Researcher: The surface this nanobody covers, on the BFN domain of rice bifunctional nuclease 1, is mostly strands, with adjoining loops and a little helix.

The target sequence is: CVQNNPRVLRLRDSAPHHAIVLKMEDGSDLLLPIIVMETPSIMLLAALRNIRIPRPTIYNVVKEMTERMGYAVRLVRITEMVHDAYYSRLYLAKIGNEEETISLDLKPSDAINIAFRCKVPIQVNRRIAYNNGLKV

The starting nanobody is: QVQLVETGGGLVQPGGSLRLSCTASGFSIYEYRMHWVRQAPGKGLEWLSSIFFDDSDISYADSVKGRFTISRDNAKNTLYLQMNSLQPDDTAVYFCARDKSPIRPGIIKYWGQGTQVTVSS

The two are predicted to dock like this:
């Protein structure tokens, strides 16, 4: 499953929280809500709305730093859910040598922010999407 | 340094079962597509099965579907092939293999030494 247009949604229940919503693009039309802290959700929303900020965000710094060090972000993978927390990995490849890869564990909220700014795919483990996704 | 070591081969009677293991070092098996491939005496390589994203993307060749089961234990960094209902034409050297890249799957680059499976009376 690949998702390139994440959405930010405030969930309406007894304890309102911010969510990043991934729409699955494999024809299932499932929506995967990921509960996140406020700051990453606001930063993603600003990017989604194309709001120009005069100073770079930390996610822009990560993009610039990795590229200057010779690595490009290639994708994010959401790999499992443990005790209601999603895990993700950020994948990078050396510019000019796609075999040389590195990966990093980080929170889905940060990984999605980076992936969006780098314009790279967000992949979701198929079982996670089907087990936890919502049909709308 | 990528290393794959197969164990569990041996002699078995027709209709029997074997479980092959492949212990990986130098990488985490859950990040890559992993494969089982065999080579019968005097024949070319035959792809059997692959697994990707833990157990969310599993494929089998028609010749083994229903008889062989691929699995893995990420904590032990070990790939398995459970082979049931073995027949003499399953006799081969069995290889564990890994794709070149975790990002762009589809090209196998790293191979183990193989383990011999012989099915005969």
């Amino acid at each position: 499953c690949v998702q390139n247009n994440p959405r930010v949604l405030r969930l309406r229940d007894s304890a309102p929280h911010h969510a990043i919503v991934l729409k699955m693009e494999d024809g299932s039309d499932l929506l995967l809500p990921i509960i996140v802290m406020e700051t990453p959700s606001i930063m993603l929303l600003a990017a989604l709305r194309n709001i120009r900020i005069p100073r770079p965000t930390i996610y822009n710094v990560v993009k610039e730093m990795t590229e200057r060090m010779g690595y490009a972000v290639r994708l994010v993978r959401i790999t499992e859910m443990v005790h209601d927390a999603y895990y993700s990995r950020l994948y990078l490849a050396k510019i000019g040598n796609e075999e040389e890869t590195i990966s990093l564990d980080l929170k889905p909220s940060d990984a999605i922010n980076i992936a969006f700014r780098c314009k790279v795919p967000i992949q979701v483990n198929r079982r996670i999407a089907y087990n936890n996704g919502l049909k709308v | 340094q990528v290393q794959l070591v197969e164990t569990g081969g041996g002699l078995v009677q027709p209709g029997g079962s074997l479980r092959l293991s492949c212990t990986a070092s130098g990488f985490s098996i859950y990040e890559y597509r992993m494969h089982w491939v065999r080579q019968a005496p005097g024949k070319g390589l035959e792809w059997l099965s692959s697994i990707f994203f833990d157990d969310s993307d599993i494929s089998y060749a028609d010749s083994v579907k229903g008889r062989f089961t691929i699995s893995r234990d990420n904590a032990k960094n070990t790939l398995y092939l459970q082979m049931n209902s073995l027949q003499p034409d399953d006799t081969a050297v069995y290889f564990c293999a890994r794709d070149k890249s975790p990002i762009r799957p589809g090209i196998i680059k790293y191979w183990g030494q193989g383990t011999q499976v012989t099915v005969s009376s």

Modeller: Numbering is sequential along each chain, without an antibody scheme. All structures and binding changes here are computed predictions, not experimental observations.

Researcher: What does Phe53Leu/Pro105Leu do, in CDR2 and CDR3?

Modeller: It is expected to enhance affinity and becomes the parent sequence. Leu53 keeps the phenylalanine's contacts with target Arg77 and Asn125 and adds Thr79, but loses a backbone hydrogen bond to Asn125. Leu105 grazes target Arg77, where proline had no lasting contact. The pose shifts: binder Tyr110 gains a hydrogen bond to target Glu99, while binder Glu31 loses its salt bridge to target Arg89 and its contacts with Tyr91. Neither substitution can be credited alone.

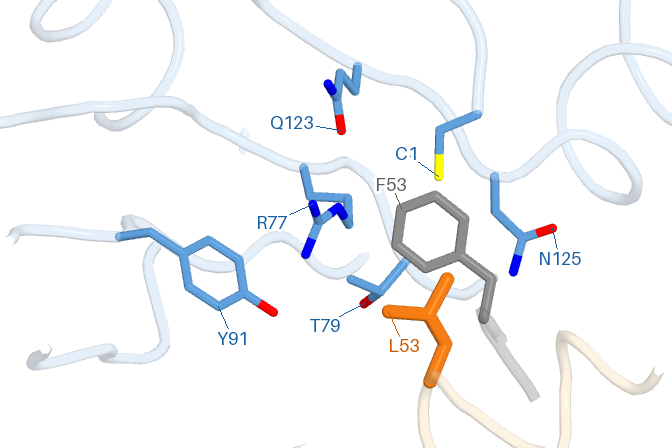
Phe53Leu is shown near target Arg77, Thr79 and Asn125, with the old side chain gray, the new one orange and target residues blue. Dashes in these pictures mark polar contacts in a single prediction; the text goes by what most predictions agree on, which may be fewer bonds.

Researcher: And Pro102Leu, in CDR3?

Modeller: Predicted binding is much weaker. Pro102 rests against target Tyr91 and Thr101, and its backbone hydrogen-bonds to Arg77. With leucine, no reliable binding arrangement emerges. Proline's rigid ring may shape the loop to fit these strands.

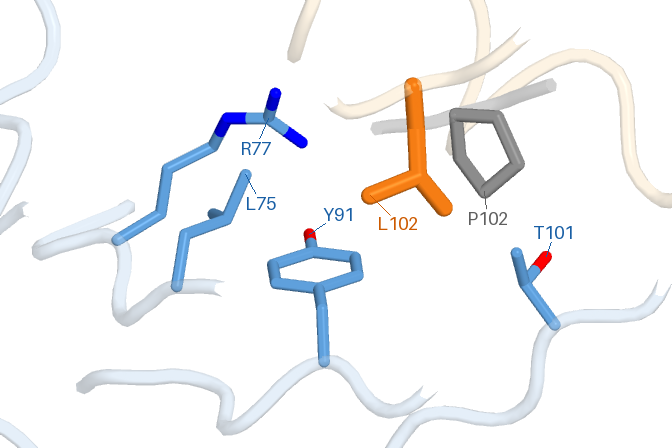
Pro102Leu is shown with target Leu75, Arg77, Tyr91 and Thr101.

Researcher: How about Ser101Gln/Leu105Ala in the same loop?

Modeller: The modelled interface deteriorates sharply. Ser101 only brushes target Glu98 and Thr101, as Leu105 does Arg77, yet the variant cannot be placed with confidence. Such light contacts do not explain so large a loss.

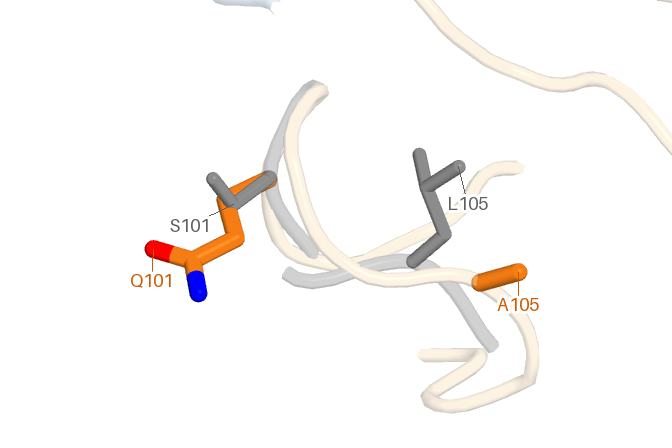
Ser101Gln/Leu105Ala is shown with the old binder overlaid on the new pose and no target residue near enough to draw.

Researcher: What happens with Tyr32His/Ser101Lys, in CDR1 and CDR3?

Modeller: It underperforms badly in silico. Tyr32 only skims target Thr101, and Ser101 is similarly peripheral, but the variant's placement is uncertain. Position 101 may need a small side chain, although neither trial isolates it.

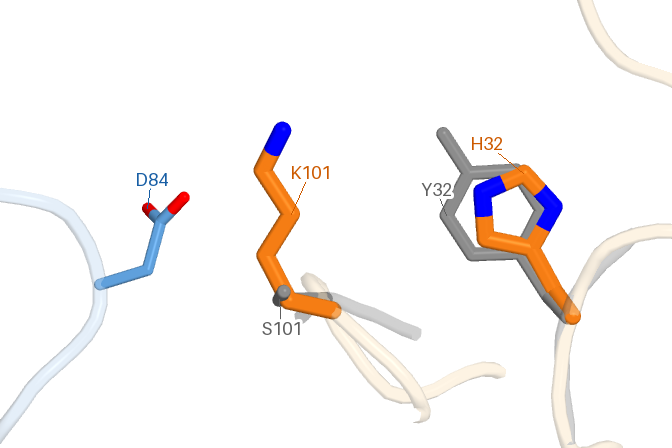
Tyr32His/Ser101Lys is shown near target Asp84, with the old binder overlaid on the new pose.

Researcher: And Asp54Ser, in CDR2?

Modeller: Predicted binding is stronger, and the parent sequence takes it up. Asp54 sits near target Glu80, putting two negative charges together. Neutral serine hardly touches that glutamate, so the gain probably comes from relieving repulsion.

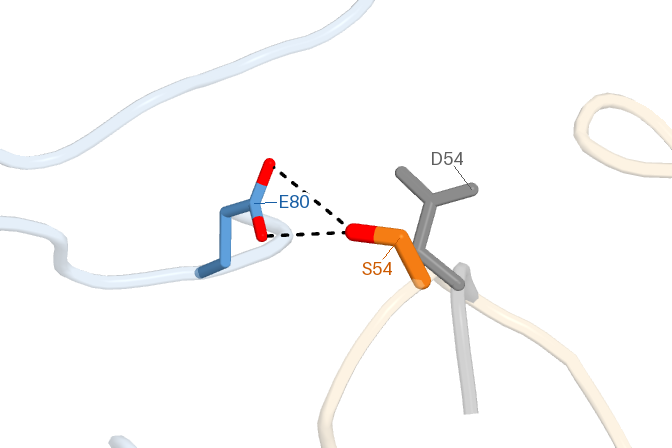
Asp54Ser is shown beside target Glu80.

Researcher: What of Pro102Lys/Lys109Tyr, both in CDR3?

Modeller: It is predicted to be very harmful. It removes both the proline lying against target Tyr91 and Thr101 and the lysine's salt bridge to target Glu99, leaving no dependable pose. Either loss could be responsible.

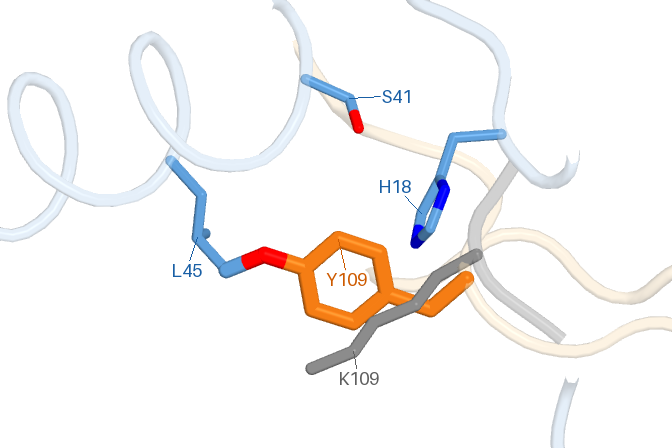
Lys109Tyr is shown near target His18, Ser41 and Leu45, with the old binder overlaid on the new pose.

Researcher: How does Ser54Lys fare?

Modeller: Predicted binding is about the same, so serine stays. Lysine turns a glancing contact with target Glu80 into a salt bridge, but also approaches the positive target Arg89, and binder Leu53 loses target Thr79. These effects may cancel.

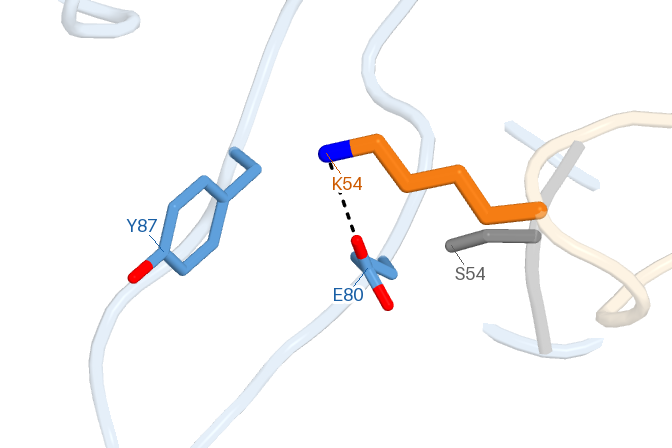
Ser54Lys is shown with target Glu80 and Tyr87.

Researcher: And Ile103Leu, in CDR3?

Modeller: It is predicted to be harmless but no better, so isoleucine stays. Both isomers nestle against target Arg74, Leu75, Tyr91 and Thr101, suggesting that hydrophobic bulk matters more than branching. New contacts from binder Tyr30 to target Arg89 and binder Arg33 to target Gln3 bring no evident benefit.

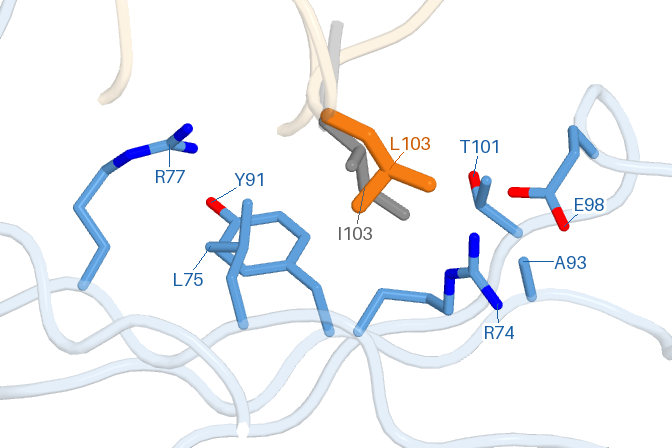
Ile103Leu is shown among target Arg74, Leu75, Tyr91 and Thr101.

Researcher: What does Phe52Glu do in CDR2?

Modeller: It is expected to reduce affinity. The phenylalanine lies against target Arg77, whereas glutamate finds no lasting partner despite its complementary charge. Binder Leu53 and Ile103 also lose target Thr79 and Leu75, respectively. Polar contacts appear elsewhere, including a salt bridge from binder Lys100 to target Glu98, but apparently cannot replace the packing.

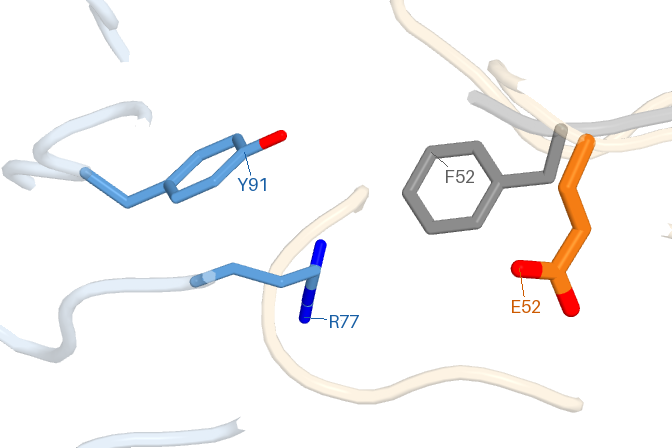
Phe52Glu is shown with target Arg77 and Tyr91.

Researcher: And Ile29Val/Arg104Tyr, in CDR1 and CDR3?

Modeller: The modelled interface improves, and both enter the parent sequence. Arg104 has no steady partner, while Tyr104 hydrogen-bonds to target Glu98. Binder Asp57 also gains a hydrogen bond to target Asn125. Neither residue at position 29 makes lasting target contact, but valine could contribute indirectly.

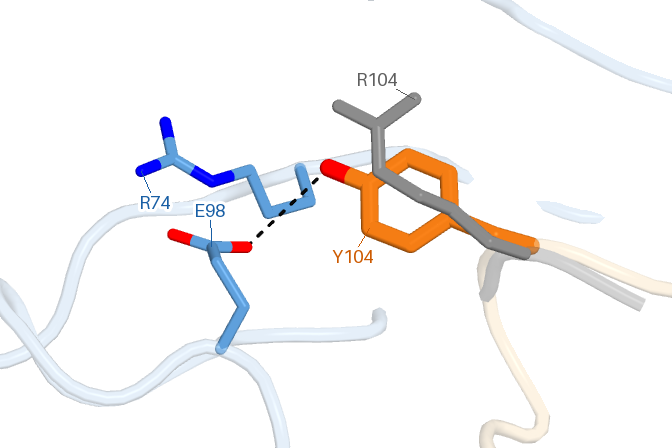
Arg104Tyr is shown with target Arg74 and Glu98.

Researcher: How about Asp57Glu, in CDR2?

Modeller: It underperforms in silico. Aspartate hydrogen-bonds to target Asn125 and forms a salt bridge with Arg127. Glutamate keeps the hydrogen bond and leans against Asn125 but loses the bridge, perhaps because its extra length misplaces the charge.

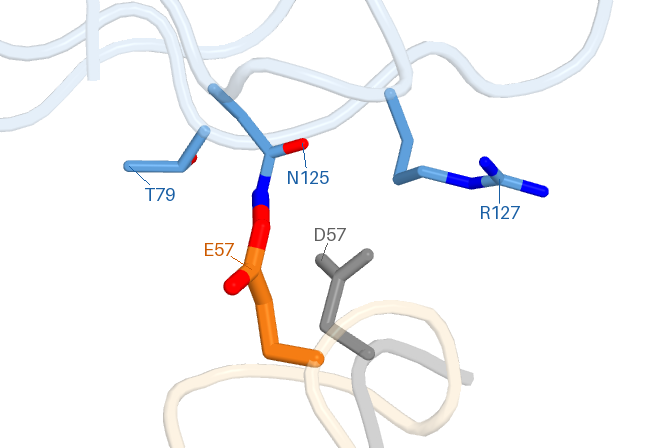
Asp57Glu is shown with target Thr79, Asn125 and Arg127.

Researcher: What happens with Asp57Gln/Pro102Asp?

Modeller: It is expected to reduce affinity greatly. The charge pairing with target Arg127 is gone, as is the ring against Tyr91, and no convincing pose remains. Their shares cannot be separated, but every variant lacking binder Pro102 so far behaves this way.

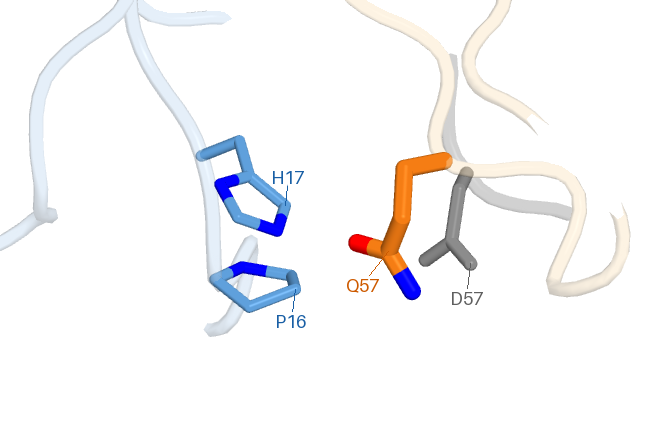
Asp57Gln is shown near target Pro16 and His17, with the old binder overlaid on the new pose.

Researcher: And Lys100Arg, in CDR3?

Modeller: Predicted binding is essentially unchanged, so lysine stays. Either long, positive side chain lies against target Glu99. Binder Tyr32 and Pro102 lose their respective hydrogen bond and packing with target Thr101, at no apparent net cost.

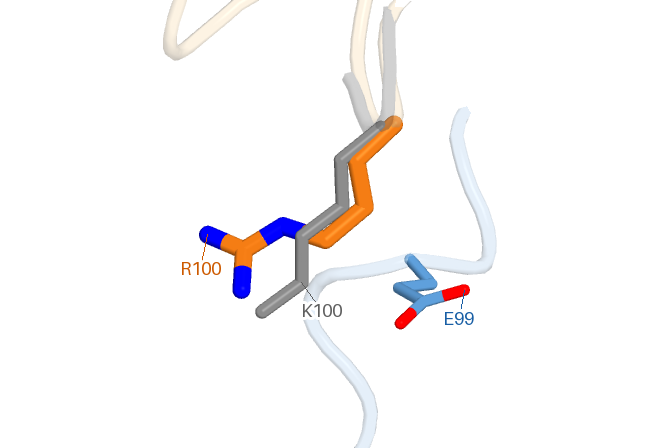
Lys100Arg is shown beside target Glu99.

Researcher: What does Asp57Asn do?

Modeller: It is predicted to be harmful. Asparagine matches aspartate's size but lacks its charge, and the bonds to target Asn125 and Arg127 fade to light touches. Together with the glutamate result, this suggests that both length and charge matter.

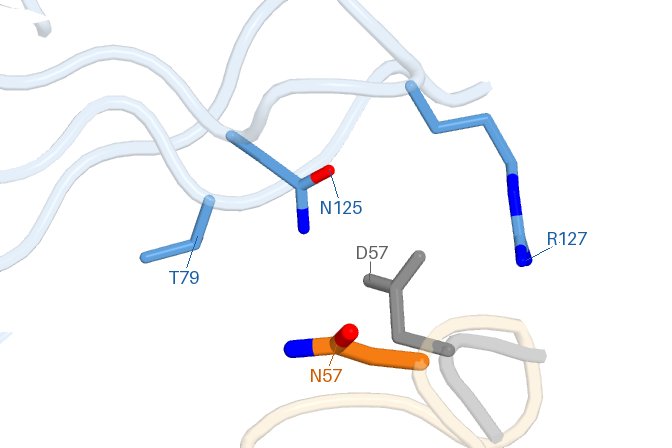
Asp57Asn is shown with target Thr79, Asn125 and Arg127.

Researcher: And Leu53Phe/Ser54Asp, restoring two starting residues?

Modeller: The modelled interface deteriorates. Phe53 keeps target Thr79 but trades Arg77 and Asn125 for Arg89. Asp54 hydrogen-bonds to target Asn125 but again brings its charge near Glu80. Binder Tyr30 and Ser56 gain hydrogen bonds while Tyr32 and Asp57 lose theirs. Renewed repulsion fits the earlier Asp54Ser result, though phenylalanine may contribute.

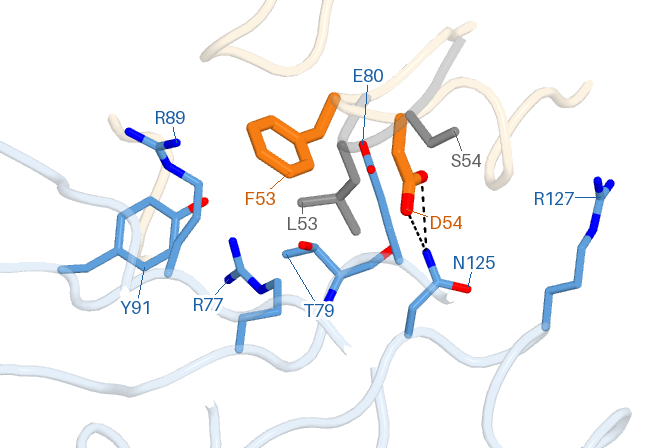
Leu53Phe/Ser54Asp is shown with target Arg77, Thr79, Glu80, Arg89 and Asn125.

Researcher: How does Val29Ile/Lys100Arg fare?

Modeller: Predicted binding is weaker. Arg100 adds a salt bridge to the existing contact with target Glu99, and position 29 still has no steady partner. Binder Tyr30 gains contacts with target Glu80 and Arg89, and binder Glu31 bridges to that arginine, while binder Pro102 loses target Thr101. The contacts offer no clear explanation. Since Lys100Arg alone is neutral, Ile29 may act indirectly, perhaps through CDR1's shape.

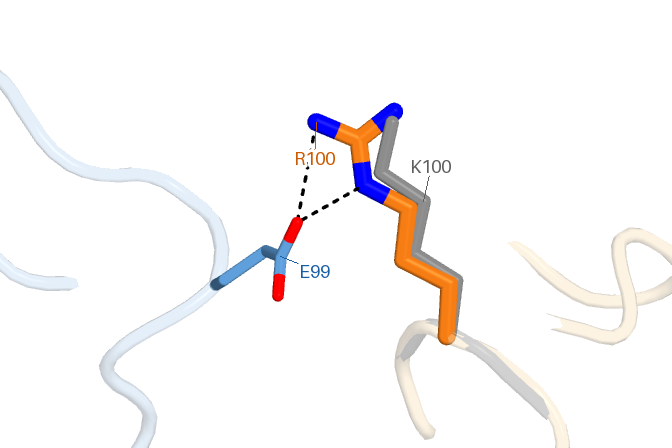
Lys100Arg is shown with target Glu99.

Researcher: Which design comes out best overall?

Modeller: The one carrying Ile29Val/Phe53Leu/Asp54Ser/Arg104Tyr/Pro105Leu. It far outperforms the starting nanobody in silico, though confidence in its modelled interface is moderate.

Its sequence is: QVQLVETGGGLVQPGGSLRLSCTASGFSVYEYRMHWVRQAPGKGLEWLSSIFLSDSDISYADSVKGRFTISRDNAKNTLYLQMNSLQPDDTAVYFCARDKSPIYLGIIKYWGQGTQVTVSS

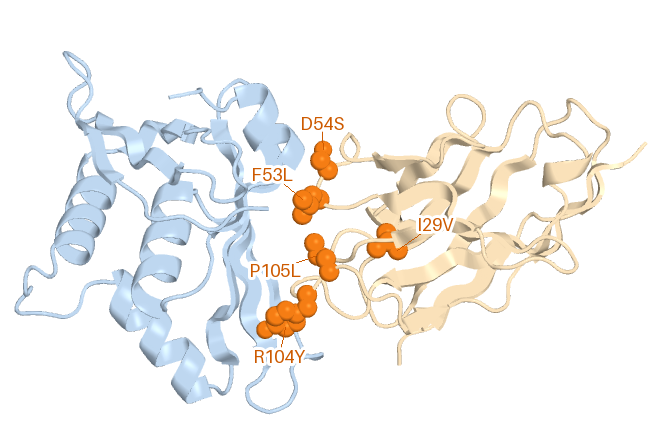
The final complex is shown with the target pale blue, the binder pale orange and side chains that differ from the start as orange spheres.

Researcher: So what does this target want from a binder?

Modeller: The predictions favor hydrophobic packing across the strands. In CDR3, that means Pro102 against target Tyr91 and Thr101, with its backbone bonded to Arg77, and isoleucine or leucine at 103. In CDR2, aromatic Phe52 and aliphatic Leu53 cover target Arg77.

Around that core, they favor matched polar partners: a short, acidic Asp57 for target Asn125 and Arg127, positive side chains at 100 and 109 for target Glu99, and tyrosines at 32, 104 and 110 hydrogen-bonding to target Thr101, Glu98 and Glu99, respectively. Serine suffices at binder position 54.

They argue against replacing binder Pro102, putting an acid at 52 or 54, and lengthening or neutralizing Asp57. More tentatively, they disfavor enlarging binder Ser101 or Val29. An added salt bridge alone is no assurance of stronger predicted binding.